Interviewer: How does a nanobody grip a helical surface where hydrophobic side chains lie among charged ones, bordered by loops with exposed backbone? The target is a bacterial RimJ/RimL family protein N-acetyltransferase.

Its sequence is: MREIITDRLVIRKFTEHDGEDLYEYFSNPKVLEFEPYKPYSREKSYSEAKRRADDQRFLAVCLKNGKLIGNFYFAKEEFETWEVGYVFNDQYWGKGYATEGLLALMKYGFHELGVRRMIAMCDPQNPHSWKLLERVGMRREGTLLKNVYFFTDEDGNPIWKDTYEYGILKSEFQL

The starting nanobody is: DVQLQASGGGSVQAGGSLRLSCVASQNLSENTLLGWYRQVPGSQRERVALIFLSLTIYAGSVEGRFTISRDNAKNSIYLQMNNLKPEDSAVYYCRADGDDDYWGQGTQVTVSS

Backbone model:
């Protein structure tokens, strides 16, 4: 995968040096409210950056000055379908960075990687997430009721969550 | 509340050109996804061209013939349409999508063979 360069962003592979910037947002419970992660320690964030440096499914979203402000998950599934996920540092929300990065990734995937179809999953209670997906042209293809849990309650019982499933075809992106 | 006013449509013979304009009633933020869409009667609206900052994305059927651009000083977006074909006939709508989603009223483009 080559670097994807936009007006304000560089989307690249993770490096082992991304740990401190990753820590900044992976330690923040507000950022992780709808994610399958509990807040990370500094040590865990540095370990995760090193792990992601060897995992091509994770893409670092950086400002031009090199600061990591978020990430994509971008993984090939069966049938030339790719799943996309994203997490952004809340200090950079509301500035269009997620829209900018996702559009650039979609253009790269559809035009250069032979992606046929992209999918994304999000929590119905997270409107910033599903509004982003709809803004970039993805369609809600399903509402999955109580299909997943990430955490258990005090008694060890699953805390079941709903999921919106979104999809888009190459022909729908290019029109 | 943002209002978008689309203009520049009309009738033209195949091979001709038109330039659509869309003017916003307020400043368009640079973090707003702007675009042109089109609709023929009985069909859903389809995306024609999108622009976010300098990033542009085109429908395959118009790539190389249409160019989207923006002028932030005039709160405007444009669609230059060259080498028009009868299948380009539609009502064209501009859209501004950021925190809120706004649509223009549309402008008719008719391309005769």
């Amino acid at each position: 995968m080559r670097e994807i360069i936009t007006d304000r962003l560089v989307i690249r592979k993770f490096t082992e040096h991304d740990g401190e910037d990753l820590y900044e947002y992976f330690s923040n419970p507000k950022v992780l409210e709808f994610e399958p992660y509990k807040p990370y320690s500094r040590e865990k964030s540095y370990s995760e950056a090193k792990r992601r440096a060897d995992d091509q499914r994770f893409l670092a979203v950086c400002l031009k000055n090199g600061k990591l402000i978020g990430n994509f998950y971008f993984a090939k599934e069966e049938f030339e379908t790719w799943e996309v996920g994203y997490v952004f540092n809340d200090q950079y929300w509301g500035k269009g960075y997620a829209t900018e990065g996702l559009l650039a990734l979609m253009k790269y995937g559809f035009h250069e990687l032979g992606v046929r179809r992209m999918i994304a999953m999000c929590d119905p209670q997270n409107p910033h997430s599903w509004k982003l997906l709809e803004r970039v042209g993805m369609r809600r293809e399903g509402t999955l009721l109580k299909n997943v849990y990430f955490f258990t309650d005090e008694d060890g019982n699953p805390i079941w969550k709903d999921t919106y499933e979104y999809g888009i075809l190459k022909s729908e992106f290019q029109l | 509340d943002v209002q978008l006013q689309a203009s520049g449509g009309g009738s033209v013979q195949a091979g001709g050109s038109l330039r659509l304009s869309c003017v916003a009633s307020q400043n368009l933020s640079e973090n707003t996804l702007l675009g042109w869409y089109r609709q023929v009667p009985g069909s859903q609206r389809e995306r024609v061209a999108l622009i976010f900052l300098s990033l542009t994305i085109y429908a395959g059927s118009v790539e190389g013939r249409f160019t989207i651009s923006r002028d932030n000083a005039k709160n405007s977006i444009y669609l230059q349409m060259n080498n028009l074909k009868p299948e380009d006939s539609a009502v064209y709508y501009c859209r501004a999508d950021g925190d809120d989603d706004y649509w223009g009223q549309g402008t008719q483009v008719t391309v005769s063979s």

Designer: It has to balance packing against hydrogen bonds and charge. All structures and binding effects here are predictions, not experimental findings. Numbering is sequential along each chain, with no antibody scheme.

Interviewer: Which way does affinity move with D97A, in the binder's CDR3?

Designer: Upward, in the prediction, so this becomes the working design. D97 forms a salt bridge with the target's R135, whereas alanine only packs against it. Elsewhere, binder N31 gains hydrogen bonds to target R8 and the K95 backbone, and binder R47 gains one to the target's F173 backbone. These may outweigh the lost charge pair.

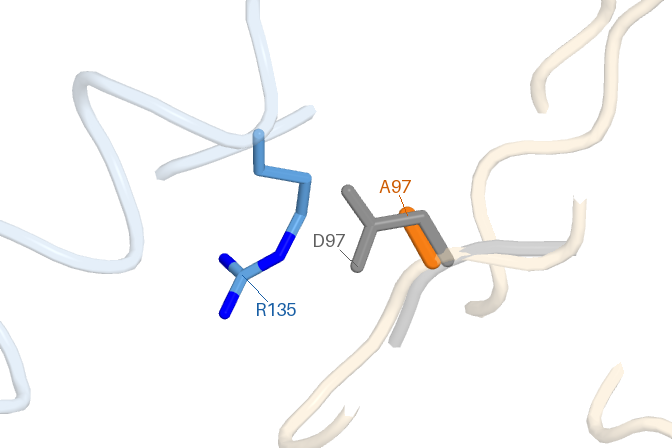
D97A beside target R135, with the old side chain gray, the new one orange and target residues blue. Each close-up shows one of several predicted models, with close polar atoms joined by dashes; the text goes by what most predictions agree on, which may be fewer bonds.

Interviewer: Is binding stronger or weaker with L33H in CDR1 plus F52I, S54Y and Y58R in CDR2?

Designer: Much weaker, as modelled, with no reliable placement. L33 and F52 had covered the target's T99 and L103, S54 had hydrogen-bonded to its D7, and Y58 had grazed its Q174 and L175. Packing and polar contacts may both suffer, but I cannot single out a cause.

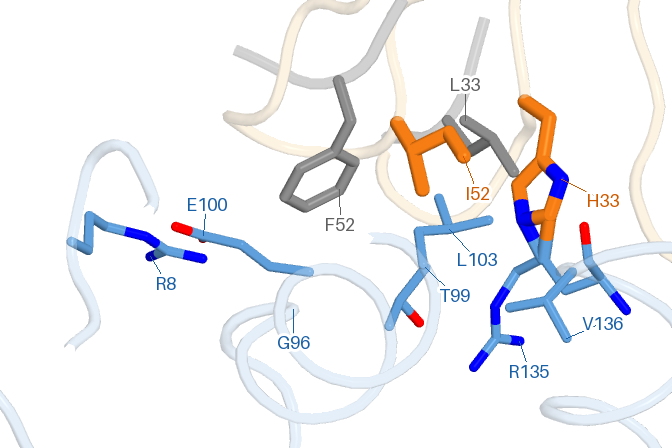
F52I and L33H near target T99, E100, L103 and R135.

Interviewer: Could S54F alone weaken the interaction?

Designer: Yes, a large loss is predicted, and the complex becomes uncertain. Serine bonds to target D7 through both backbone and side chain. Phenylalanine has no hydroxyl to offer and probably crowds the carboxylate.

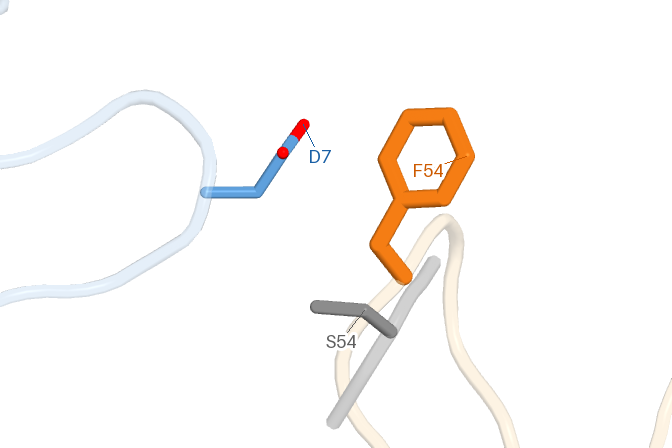
S54F beside target D7.

Interviewer: Are F52L, L55M, I57F and Y58V, all in CDR2, favourable or unfavourable together?

Designer: Favourable, by prediction, and all are carried forward. L52 keeps the target's T99 and E100 but releases G96 and L103. M55 moves from L103 to T6 and E100, while F57 trades F173 for L103 and K107, retaining L175. V58 remains marginal. Binder R47 and L50 now also pack against L175, though binder N31 swaps its R8 hydrogen bond for one to the G94 backbone and binder T56 loses its bond to K107. The repacking as a whole seems to fit better.

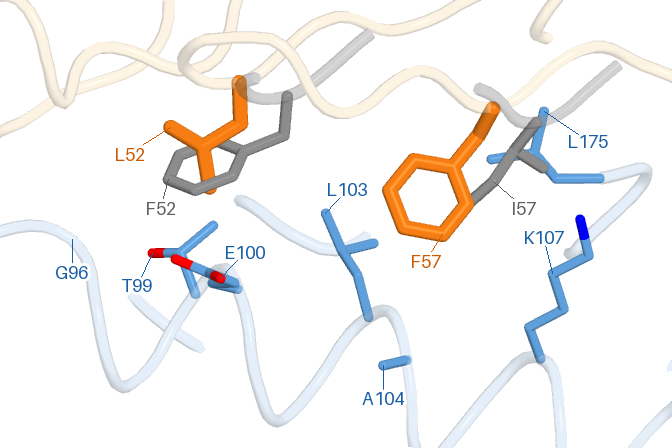
F52L and I57F near target T99, E100, L103, K107 and L175.

Interviewer: Is L33G likely to harm binding?

Designer: Yes, severely in the model, leaving no dependable pose. Leucine spans the target's T99, L103 and R135. Glycine removes that side chain entirely, presumably leaving a gap.

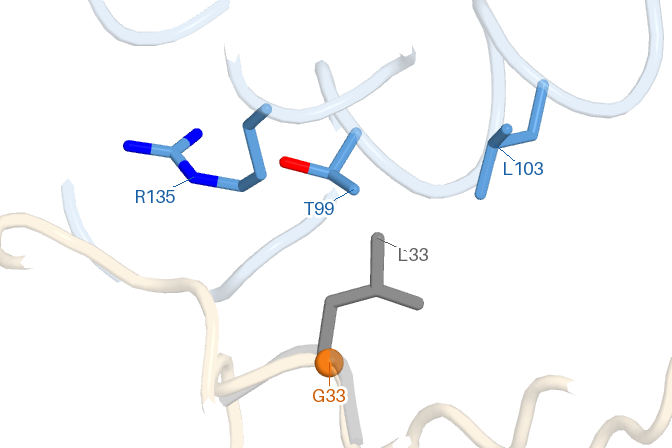
L33G laid onto the earlier design's pose, with target T99, L103 and R135.

Interviewer: Does a variant with L33Y, L53I, R95K and D100P bind worse than the working design?

Designer: Far worse, it is predicted, with no settled orientation. Besides L33's packing, it puts at risk L53's contact with target R8 and the light CDR3 contacts of R95 with E134 and R135, and of D100 with K131. Tyrosine may be too bulky at 33, but it is not tested alone.

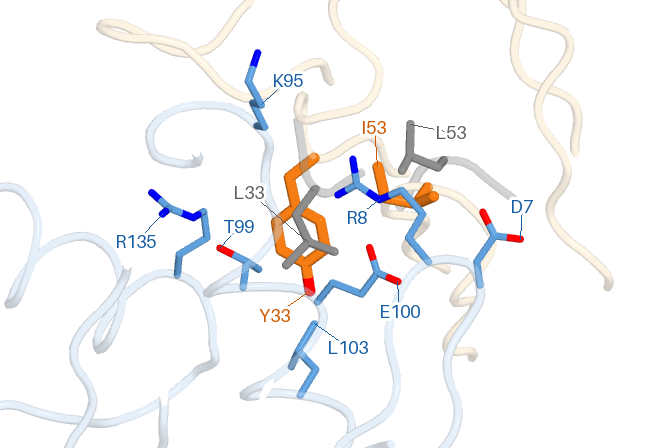
L33Y and L53I near target D7, R8, T99, L103 and R135.

Interviewer: Where does affinity go with L33V?

Designer: Sharply downward, as computed. Valine still touches target R135 but loses T99 and L103. Being hydrophobic appears insufficient without leucine's reach.

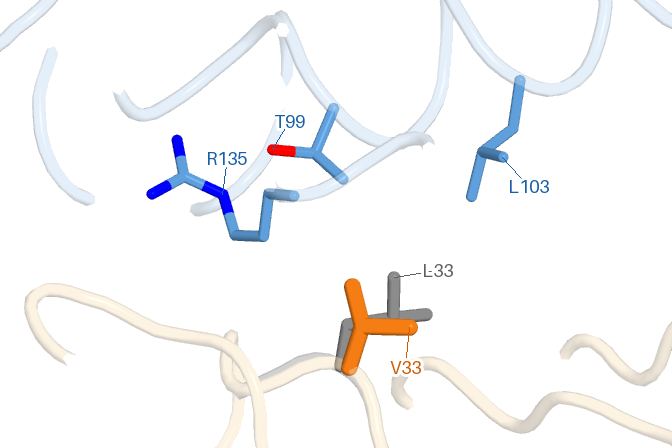
L33V with target T99, L103 and R135.

Interviewer: Stronger or weaker with G98W, in CDR3?

Designer: Neither; predicted binding is about equal, so glycine stays. The backbone hydrogen bond to target R135 survives, and tryptophan adds contact with G94. Meanwhile, binder N31 switches its hydrogen bond from G94 to R8. The extra bulk seems tolerated without helping.

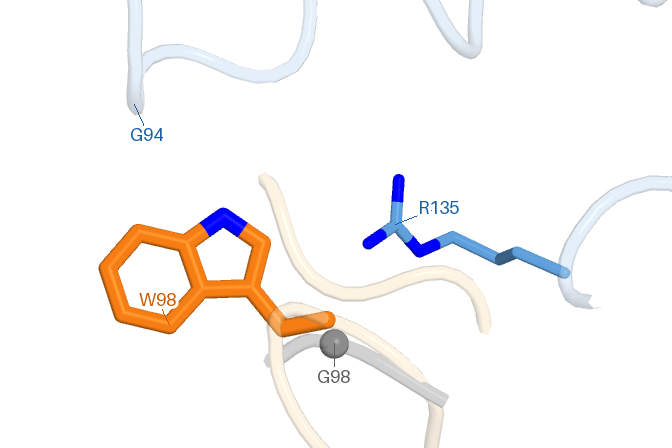
G98W with target G94 and R135.

Interviewer: Could combining L33V, L50W, L53D and R95N weaken binding?

Designer: Yes, greatly, according to the model, which finds no convincing arrangement. L33V is already costly alone. Tryptophan may also overfill L50's place against target L103 and L175. I cannot separate the effects of putting aspartate near target R8 or shortening binder R95.

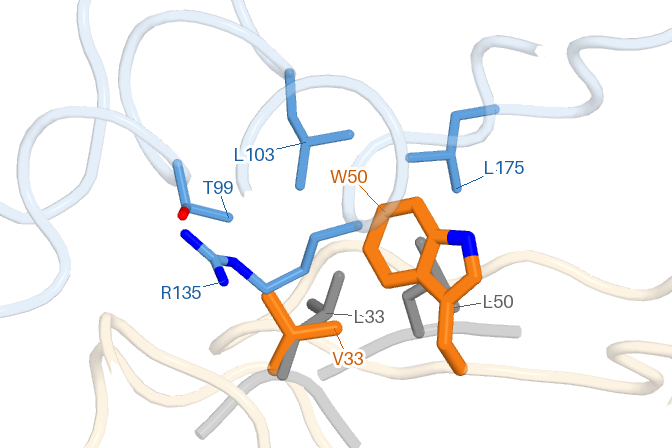
L33V and L50W near target T99, L103, R135 and L175.

Interviewer: How would you judge L52F, M55L, A97D and G98K together?

Designer: Strongly unfavourable in the prediction, with the docking uncertain. L52 and M55 had shared target E100, while A97 and G98 had met R135. Three changes restore starting residues, which may no longer suit their neighbours. The new lysine could also repel R135, but no variant isolates that.

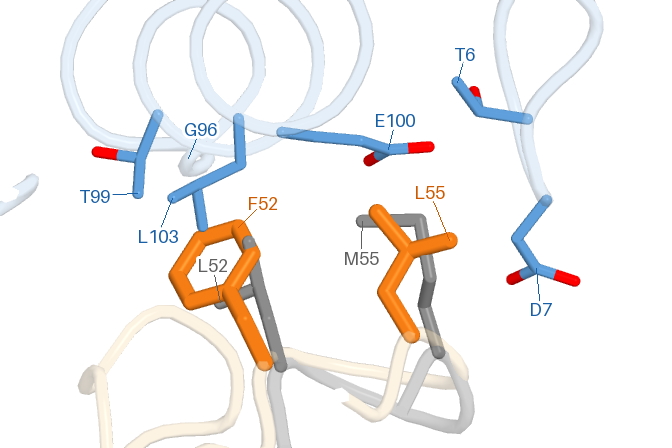
L52F and M55L near target T6, T99, E100 and L103.

Interviewer: Are L53T and F57L likely to be harmful?

Designer: No, they are predicted to help, and both enter the working design. L57 keeps phenylalanine's contacts with target L103, K107 and L175, so a ring seems unnecessary. T53 only brushes D7 and R8, where leucine had packed against R8. A small polar residue may suit that charged edge, though the contacts do not really explain the gain.

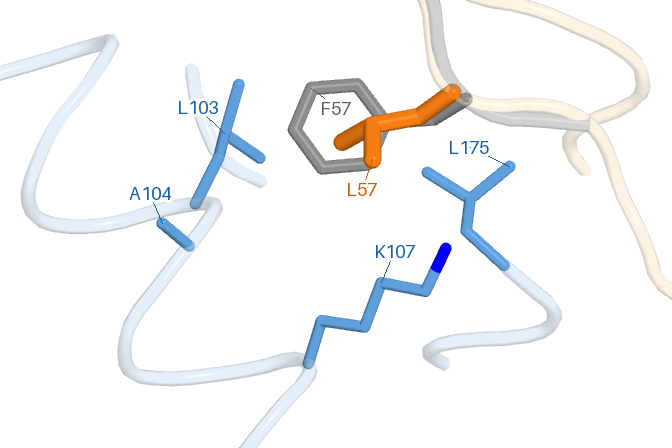
F57L with target L103, A104, K107 and L175.

Interviewer: Is a variant with N31P and L33K, both in CDR1, worse than the working design?

Designer: Yes, far worse as modelled, without a trustworthy pose. Proline cannot donate asparagine's hydrogen bond to the target's G94 backbone. Lysine brings positive charge beside target L103 and R135. Either could be responsible.

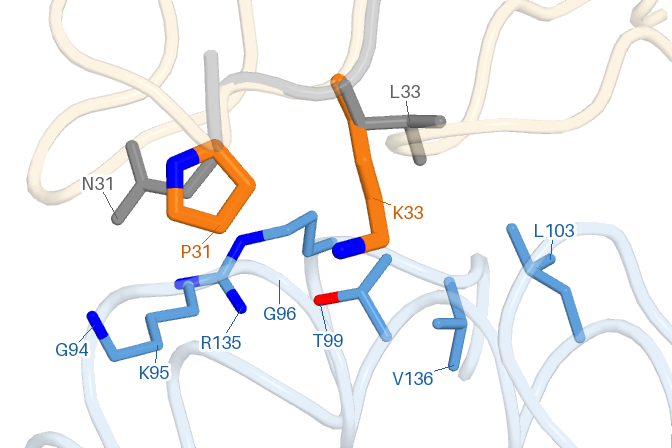
N31P and L33K laid onto the earlier design's pose, near target G94, K95, L103 and R135.

Interviewer: Which way does affinity move with N31D, L52F, T53G and D99V?

Designer: Steeply downward, in the prediction. D31 touches target G94 but loses the hydrogen bond and the K95 contact. F52 adds target G96, G53 only skims D7, and V99 keeps the backbone bond to K131. Binder S54 gains a backbone bond to D7, but L33 loses target T99, L50 loses L103, and R47 loses its bond to Q174. The interface seems to loosen in several places, with no single change clearly to blame.

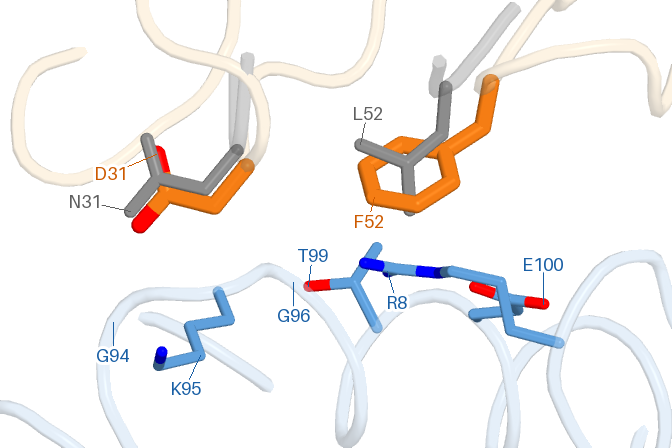
L52F and N31D near target G94, K95, G96, T99 and E100.

Interviewer: Is binding stronger or weaker with N31F?

Designer: Much weaker, by prediction, and the placement is unresolved. Asparagine bonds to the target's G94 backbone and rests against K95. A phenyl ring cannot make that bond and may crowd the loop.

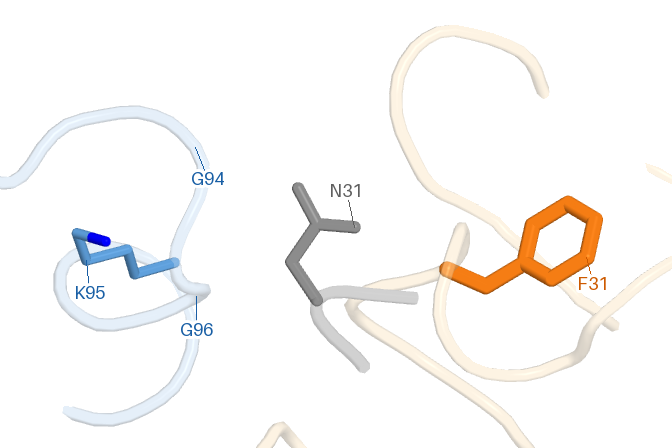
N31F laid onto the earlier design's pose, with target G94, K95 and G96.

Interviewer: Could N31R weaken the interaction?

Designer: Yes, it is expected to, though less drastically than phenylalanine. Arginine keeps contact with target K95 but loses the G94 hydrogen bond. It is probably too long to reproduce asparagine's geometry, and it carries the same charge as K95.

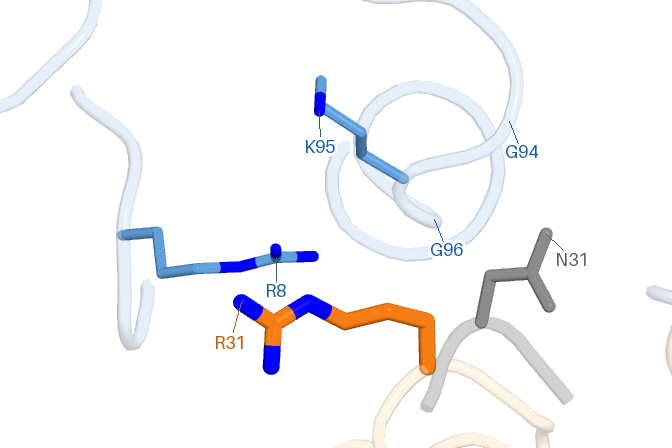
N31R with target R8, G94, K95 and G96.

Interviewer: Which design comes out best overall?

Designer: The one carrying F52L, L53T, L55M, I57L, Y58V and D97A. It is predicted to bind far better than the start, with a confidently modelled interface.

Its sequence is: DVQLQASGGGSVQAGGSLRLSCVASQNLSENTLLGWYRQVPGSQRERVALILTSMTLVAGSVEGRFTISRDNAKNSIYLQMNNLKPEDSAVYYCRAAGDDDYWGQGTQVTVSS

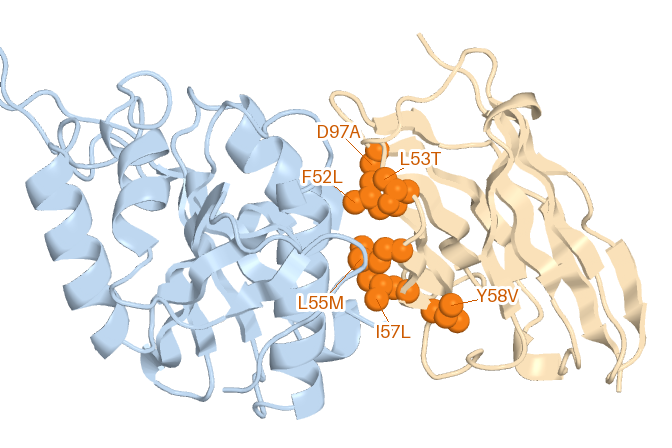
The final complex, target pale blue and binder pale orange, with side chains that differ from the start as orange spheres.

Interviewer: What does this target want from a binder?

Designer: The predictions favour medium-sized aliphatic side chains over its helical face. Binder L33 spans target T99, L103 and R135, L50 and L57 cover L103 and L175, and L52 and M55 lie against E100. Alanine at 97 is preferred to aspartate, despite the neighbouring R135.

Around that core, they favour small polar partners: binder N31 for the target's G94 backbone and S54 for D7. The final model also has framework R47 bonding to the target's backbone near its C-terminus, binder R95 bonding to the E134 and R135 backbone, and binder D100 pairing with K131, although none of these is tested alone.

They argue against shortening L33 or putting bulky side chains at 31 or 54. Tryptophan fits at 98 but brings no predicted gain.